Researcher: A glutamate projects from a helix in the middle of this site, on the HRDC domain of Ribonuclease D from Gluconacetobacter diazotrophicus. The binder is an antibody Fv.

The target sequence is: NRRMLGVLRAITAWREREAQRVNVPRQRLLKDESLLEIAATAPADVDALARIRGVSRGFAEGKSGTGILEAVAAARALPDGA

The starting design is: VH: QVQLQESGPGLVKPSETLSLTCTVSGFSVSDYSQHWVRQAPGKGLEWLGVIYTDGQTYYNTPFTSRLTISVDTSKNQFSLKLSSVTAADTAVYYCARSYGLAFDHWGQGTLVTVSS VL: EIVLTQSPDFQSVTPKEKVTITCRASQSVGNSLHWYQQKPDQSPKLLIKHAKTLVSGIPSRFSGSGSGTDFTLTINSLEAEDAATYYCQQSFGLPYTFGQGTKLEIK

Modeller: All structures and outcomes here come from prediction rather than measurement, so real binding may differ. Numbering is sequential along each chain. Binder residues carry VH or VL, and the rest, like that glutamate, Glu70, are the target's.

Researcher: What happens with VH Tyr52Phe, VH Asp54Ser and VL Lys52Thr?

Modeller: This candidate comes out slightly ahead in the prediction and becomes the working design. Without its hydroxyl, the VH 52 ring still rests on Glu70 and also reaches Ala74, a plausible nonpolar match. VH Ser54 gives up a salt bridge to Arg17, and VL 52 makes no steady contact either way.

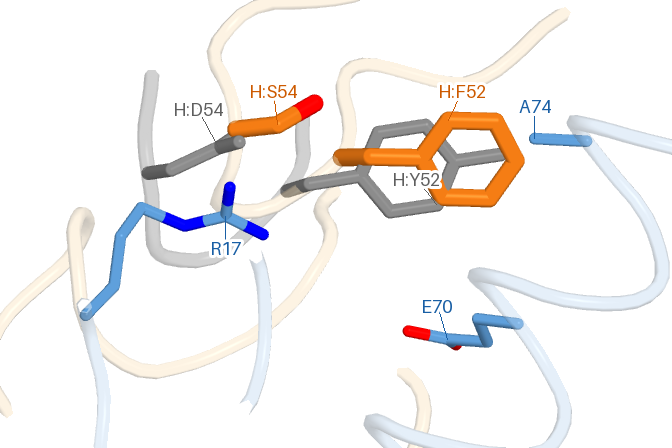
VH Tyr52Phe and VH Asp54Ser, with old side chains gray and new ones orange, beside target Arg17, Glu70 and Ala74 in blue. Each close-up shows one of several predicted models, with close polar atoms joined by dashes; the text goes by what most predictions agree on, which may be fewer bonds.

Researcher: And VH Ser33Gly, VH Gln56Asn, VL Asn31Arg and VL Phe92Tyr?

Modeller: The predicted effect is negative, so they are dropped. VH Gly33 hydrogen-bonds to Glu70 through its backbone, VH Asn56 meets Ala74 and Pro79, and the VL 92 ring stays on Ala44. VL Arg31 trades hydrogen bonds with Asp45 and Asp47 for a salt bridge to Asp47, but approaches the similarly charged Arg57.

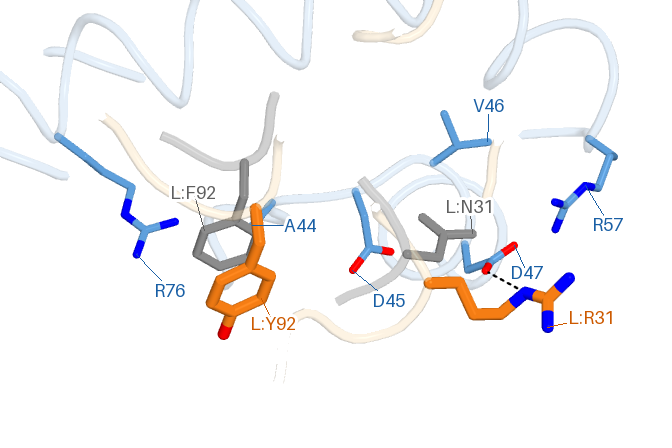
VL Asn31Arg and VL Phe92Tyr with target Ala44, Asp45, Asp47, Arg57 and Arg76.

Researcher: What about VH Ser33Gly and VL Asn31Arg with VH Tyr99Glu?

Modeller: That set is predicted to be beneficial and joins the working design. VH Gly33 again bonds to Glu70, and now VH Thr53 does too, through backbone and side chain. Removing the serine may let the carboxylate settle between the loops. VL Arg31 pairs with Asp47, while VH Glu99 loses the tyrosine's packing on Gly62 and Lys63. No single change can take the credit.

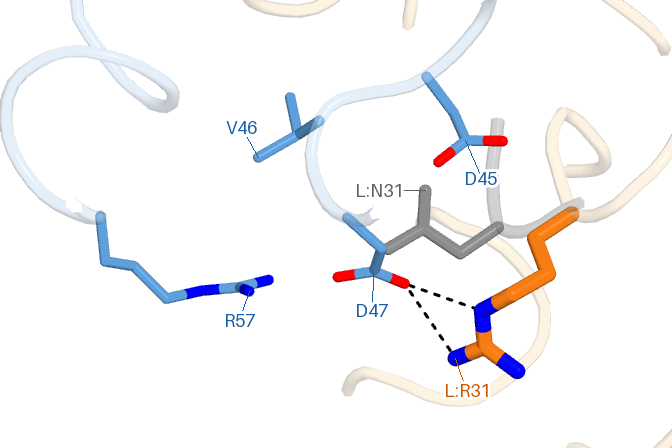
VL Asn31Arg with target Asp45, Val46, Asp47 and Arg57.

Researcher: How do VH Tyr32Leu, VL Arg31His, VL Ser32Asn and VL His50Met fare?

Modeller: They are computed to be strongly unfavorable. VH Leu32 loses the ring's contact with Lys63, VL His31 loses the Asp47 salt bridge, and VL 50 shifts from Val46 to Asp45. VL Asn32 keeps the bond to Ala44, but VH Gly100 lets go of Thr66, so both chains lose anchors.

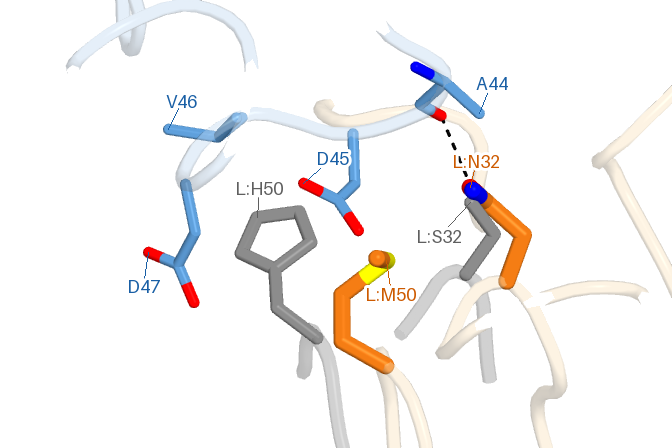
VL Ser32Asn and VL His50Met with target Ala44, Asp45, Val46 and Asp47.

Researcher: And VL His50Met alongside VH Phe52Val and VL Ser91Phe?

Modeller: This candidate comes out far behind in the prediction. VL Met50 again leaves Val46, and both it and VL Phe91 lie against Asp45, probably a poor partner for greasy side chains. VH Val52 still touches Glu70, but that glutamate loses its bonds to VH Gly33 and VH Thr53 and turns to VH His35.

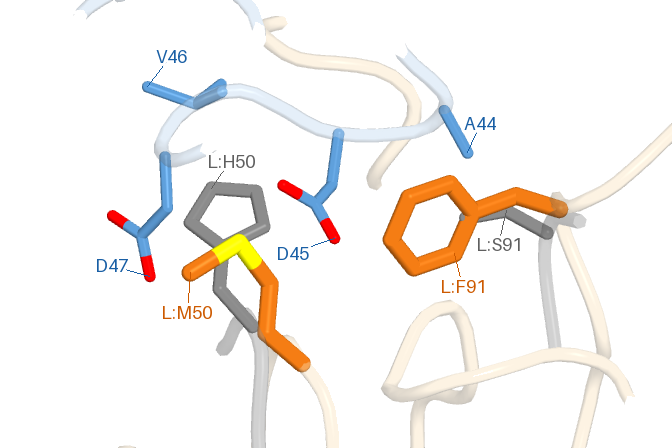
VL His50Met and VL Ser91Phe with target Ala44, Asp45 and Val46.

Researcher: What do VH Gly100His, VL Phe92Tyr and VL Leu94Ile do?

Modeller: They are predicted to be deleterious. VH His100 reaches Val46, Glu61, Thr66 and Leu69, but gives up glycine's backbone bond to Thr66, and VL His50 slips off Val46. Those losses may outweigh the new hydrogen bonds from VL Tyr92 to Arg76 and the added contact of VL Ile94 with Ala74.

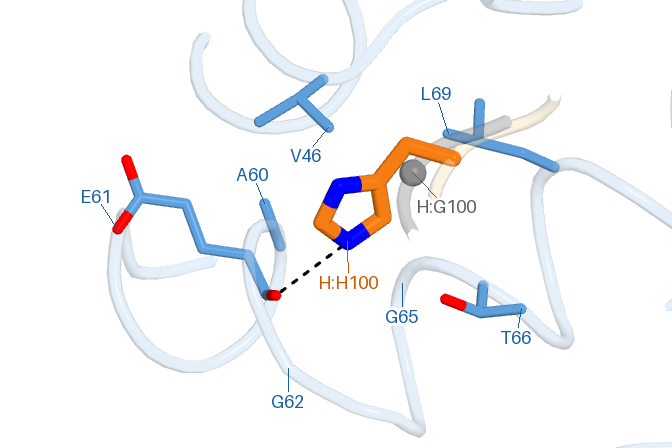
VH Gly100His with target Val46, Glu61, Thr66 and Leu69.

Researcher: Suppose the changes are VH Gln56Asn, VH Gly100Asn, VL Val29Ile and VL Leu94Ile?

Modeller: The predicted effect is negative. VH Asn100 keeps the backbone bond to Thr66 and adds side-chain bonds to Thr66 and the Ala60 backbone. VL Ile94 stays on Ala77, and the other two have no steady contact. The contacts don't explain the decline.

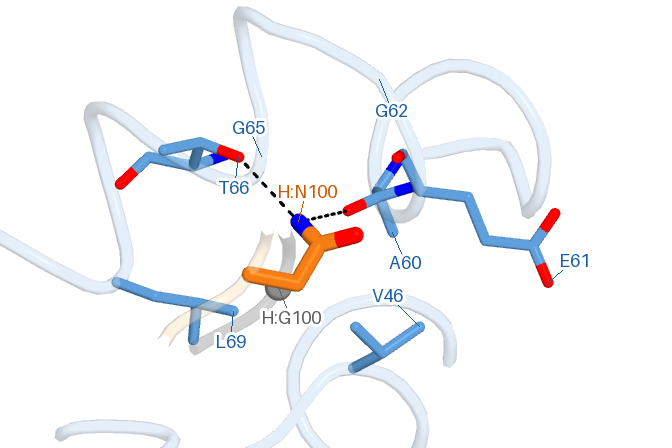
VH Gly100Asn with target Val46, Ala60, Glu61 and Thr66.

Researcher: What about VH Gly33Arg, VH Thr53His and VL Arg31Asp?

Modeller: They are predicted to be strongly deleterious, and the Fv cannot be placed reliably. New contacts are therefore unknown. Plausibly, the bulky VH residues crowd the space where Glu70 was held, while VL Asp31 repels Asp47, the arginine's former partner.

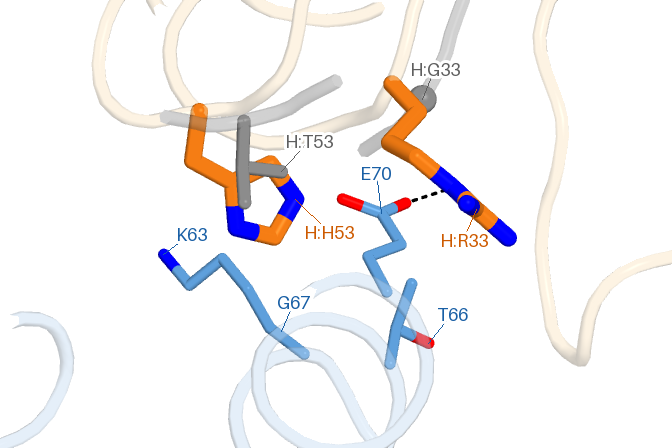
VH Thr53His and VH Gly33Arg with target Lys63, Thr66, Gly67 and Glu70.

Researcher: And VH Thr53Ala, VH Glu99Tyr and VH Leu101Thr?

Modeller: This candidate is computed to be unfavorable. VH Tyr99 settles against Glu61 and Gly62, but Glu70 loses its bonds to VH 53 and VH Gly33, and the shorter VH Thr101 touches only Leu69. Alanine has no hydroxyl to offer, and a looser hold on Glu70 is a likely cost.

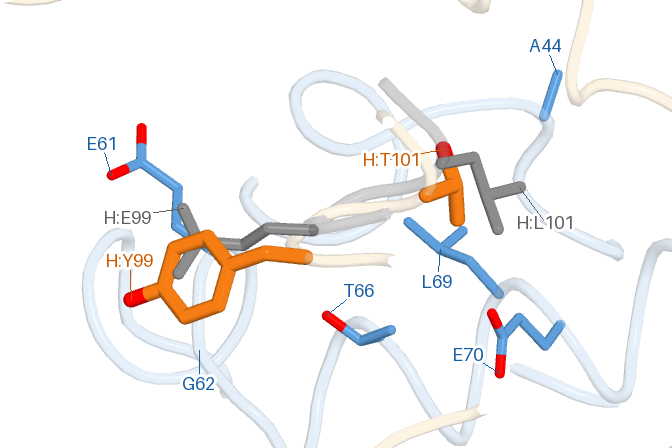
VH Leu101Thr and VH Glu99Tyr with target Glu61, Gly62, Leu69 and Glu70.

Researcher: How about VH Ser28Pro, VH Gly100His, VL Ser32Ala and VL Leu94Ile?

Modeller: They come out behind in the prediction. Here VH His100 keeps the Thr66 bond and adds bonds to the backbone from Ala60 to Gly62. VL Ala32 swaps a hydrogen bond for packing at Ala44, VL Ile94 remains on Ala77, and VH Pro28 stays clear of the target. Nothing there clearly accounts for the result.

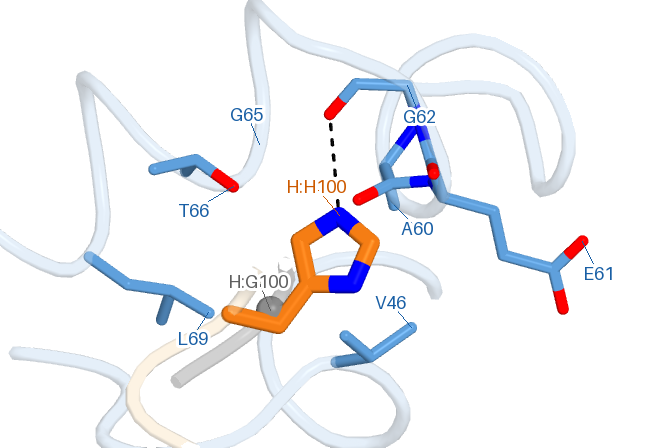
VH Gly100His with target Ala60, Glu61, Gly62 and Thr66.

Researcher: What follows from VH Phe52Tyr, VL Arg31Asn and VL Phe92Tyr?

Modeller: The set is predicted to be deleterious. Both tyrosines pack as the phenylalanines did, and VL Tyr92 adds a backbone bond to Arg76. VL Asn31 hydrogen-bonds to Asp45 and Asp47 but cannot form a salt bridge, which suggests this acidic patch prefers a positive charge.

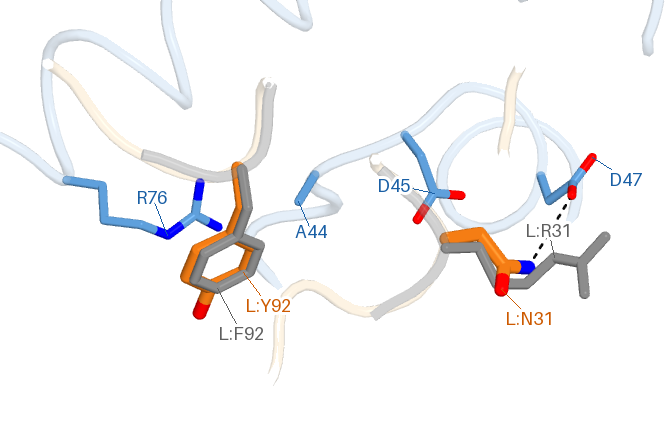
VL Arg31Asn and VL Phe92Tyr with target Ala44, Asp45, Asp47 and Arg76.

Researcher: And VH Gln56Asn, VL Gly30Asp, VL Ser32Ala and VL Leu94Ile?

Modeller: They are predicted to be neutral, so the working design stands. VL Ala32 again trades its bond to Ala44 for packing, VL Ile94 keeps Ala77, and VH Asn56 is off the target. VL Arg31 gains contact with Asp45 and Asp47, perhaps offsetting repulsion between VL Asp30 and Asp45.

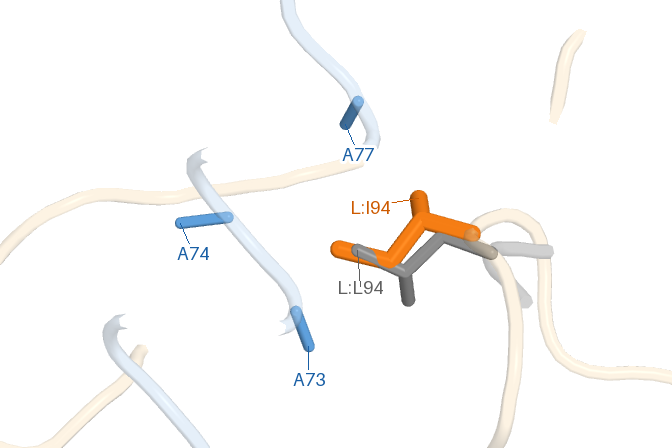
VL Leu94Ile with target Ala73, Ala74 and Ala77.

Researcher: What about VH Gly100Asn, VL Ser32Ala, VL Leu94Ile and VL Tyr96Phe?

Modeller: The predicted effect is slightly positive, and all four enter the working design. Where glycine offered only a backbone bond to Thr66, VH Asn100 also nestles against Val46, Glu61 and Leu69, its amide bonding to Thr66 and the Ala60 backbone. VL Ala32 and VL Ile94 lie on Ala44 and Ala77, suitably nonpolar partners, while VL Phe96 loses a glancing touch with Ala73. The same asparagine appears in an earlier candidate that falls behind, so the combination seems to matter.

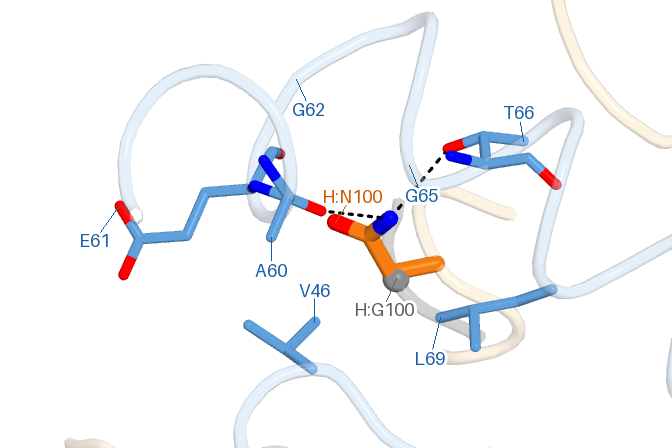
VH Gly100Asn with target Val46, Ala60, Glu61, Thr66 and Leu69.

Researcher: How do VH Asn100Ala, VL Arg31Lys and VL Ala32Ser compare?

Modeller: They come out level in the prediction and are not kept. VL Lys31 reproduces the arginine's contacts, and VL Ser32 regains the bond to Ala44. VH Ala100 retains only the backbone bond to Thr66, suggesting that the asparagine's extra contacts add little.

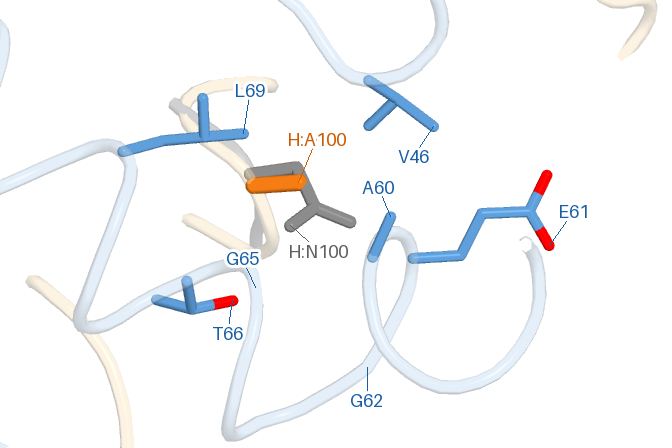
VH Asn100Ala with target Val46, Ala60, Thr66 and Leu69.

Researcher: And VH Ser28Pro, VH Gln56Asn, VL Val29Ile and VL Gly30Asp?

Modeller: The predicted effect is neutral, leaving the working design unchanged. The first three positions have no steady contact before or after. VL Asp30 brings a negative charge near Asp45, and VL Arg31 loses its packing on Asp47, with no evident net cost.

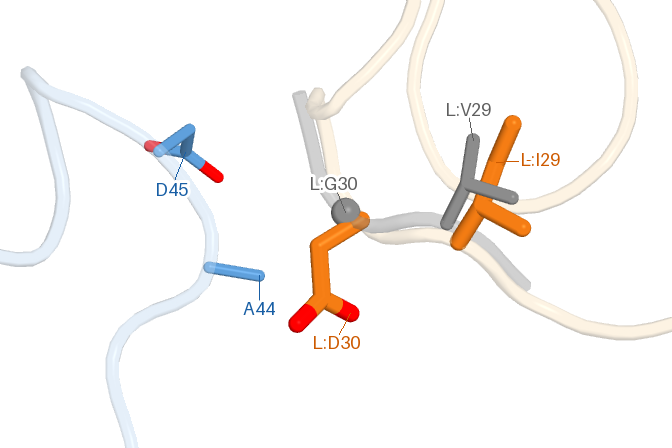
VL Gly30Asp and VL Val29Ile with target Ala44 and Asp45.

Researcher: What of VH Gln34Leu, VH Thr57Ile, VH Asn100His and VL Ile94Leu?

Modeller: This candidate is computed to be neutral and is set aside. VH His100 keeps the backbone bond to Thr66 and bonds along Ala60 to Gly62, while VL Leu94 adds Ala74 and a backbone bond with Ala73. The other two stay off the target. Packing lost elsewhere, including VH Tyr32 on Lys63, may cancel the gains.

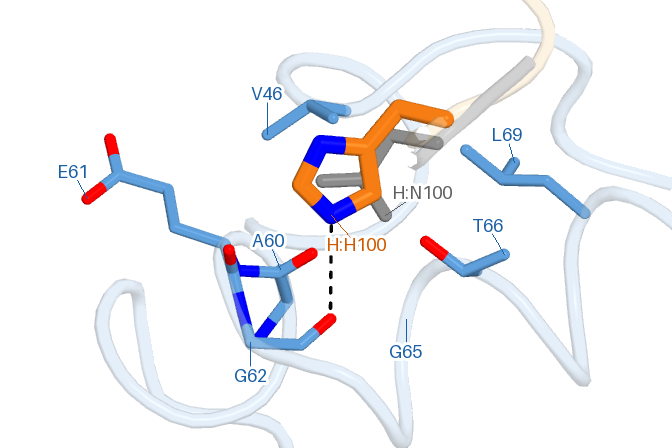
VH Asn100His with target Ala60, Glu61, Gly62, Gly65 and Thr66.

Researcher: And VH Ser28Pro with VH Gln34Leu and VL Gly30Asp?

Modeller: They are predicted to be neutral and are not carried forward. Neither VH position engages the target. VL Asp30 again sits near Asp45, which glycine only grazed, and the like charges appear to be tolerated.

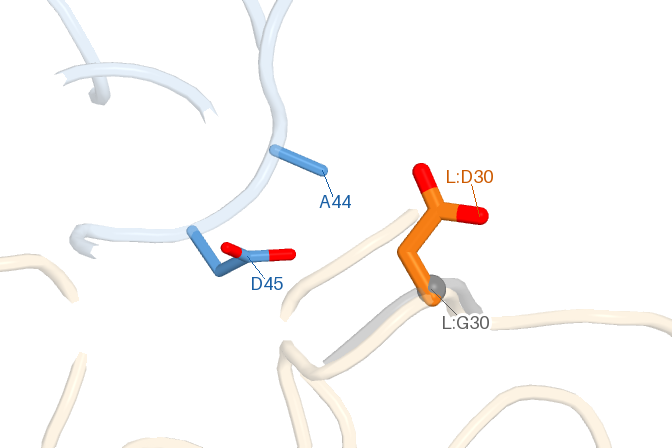
VL Gly30Asp with target Ala44 and Asp45.

Researcher: What happens with VH Asn100Tyr, VL His50Tyr and VL Thr53Trp?

Modeller: They are computed to be strongly unfavorable. VH Tyr100 covers much the same surface as asparagine and bonds to the Glu61 backbone, but loses the bonds to Ala60 and Thr66. VL Tyr50 loses histidine's packing and hydrogen bond at Val46, and VL Trp53 presses on Asp47. The larger rings may not fit without disturbing these polar contacts.

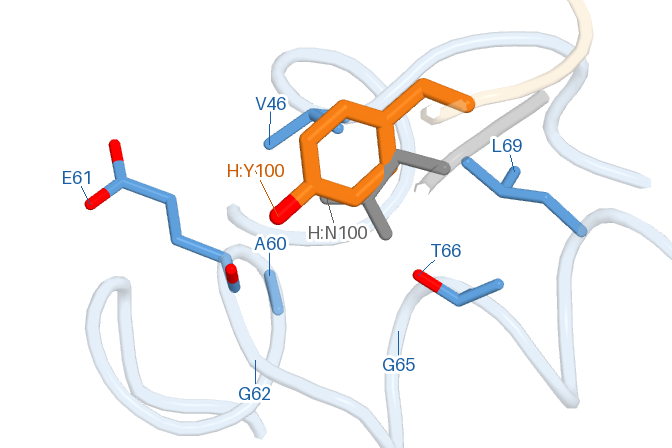
VH Asn100Tyr with target Val46, Ala60, Glu61, Thr66 and Leu69.

Researcher: And VH Gly33Arg, VL Ala32Leu and VL Ile94Tyr?

Modeller: They come out far behind in the prediction, with no trustworthy placement on the target. Each enlarges a residue that lay against Glu70, Ala44 or Ala77, respectively, so crowding is a reasonable guess, though no single change is isolated.

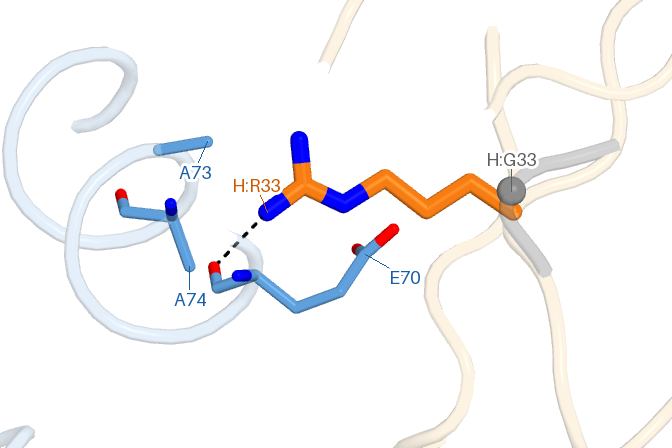
VH Gly33Arg, with the old binder laid onto the new pose, and target Glu70, Ala73 and Ala74.

Researcher: Which design is best overall?

Modeller: The working design, which comes out far ahead of the start in the prediction and has a confidently modelled interface. It carries Ser33Gly, Tyr52Phe, Asp54Ser, Tyr99Glu and Gly100Asn in VH, and Asn31Arg, Ser32Ala, Lys52Thr, Leu94Ile and Tyr96Phe in VL.

Its sequence is: VH: QVQLQESGPGLVKPSETLSLTCTVSGFSVSDYGQHWVRQAPGKGLEWLGVIFTSGQTYYNTPFTSRLTISVDTSKNQFSLKLSSVTAADTAVYYCARSENLAFDHWGQGTLVTVSS VL: EIVLTQSPDFQSVTPKEKVTITCRASQSVGRALHWYQQKPDQSPKLLIKHATTLVSGIPSRFSGSGSGTDFTLTINSLEAEDAATYYCQQSFGIPFTFGQGTKLEIK

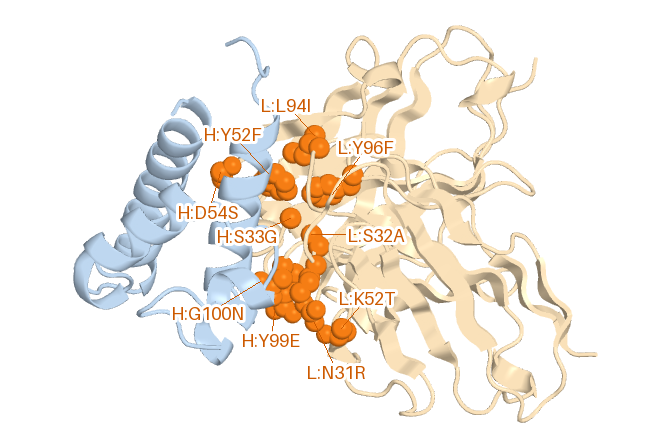
The whole final complex, with the target pale blue, the binder pale orange and side chains that differ from the start as orange spheres.

Researcher: So what does this target want from a binder?

Modeller: The changes come in groups, so each preference is an inference. The predictions favor holding Glu70 with hydrogen bonds from glycine at VH 33 and threonine at VH 53, flanked by nonpolar VH Phe52 and VH Leu101. At VH 100 they favor keeping the backbone bond to Thr66, with asparagine, alanine or histidine all workable in the right company.

In VL, they favor arginine or lysine at 31 facing Asp45 and Asp47, histidine at 50 against Val46, alanine or serine at 32 beside Ala44, phenylalanine at 92 on Ala44 and Arg76, and leucine or isoleucine at 94 on Ala77.

They disfavor combinations that put arginine at VH 33, replace VH Thr53 or VL His50, or put tyrosine at VH 100 or VL 92. Extra contacts alone do not reliably improve the prediction, especially when they come at the expense of those to Glu70, Thr66 or Val46.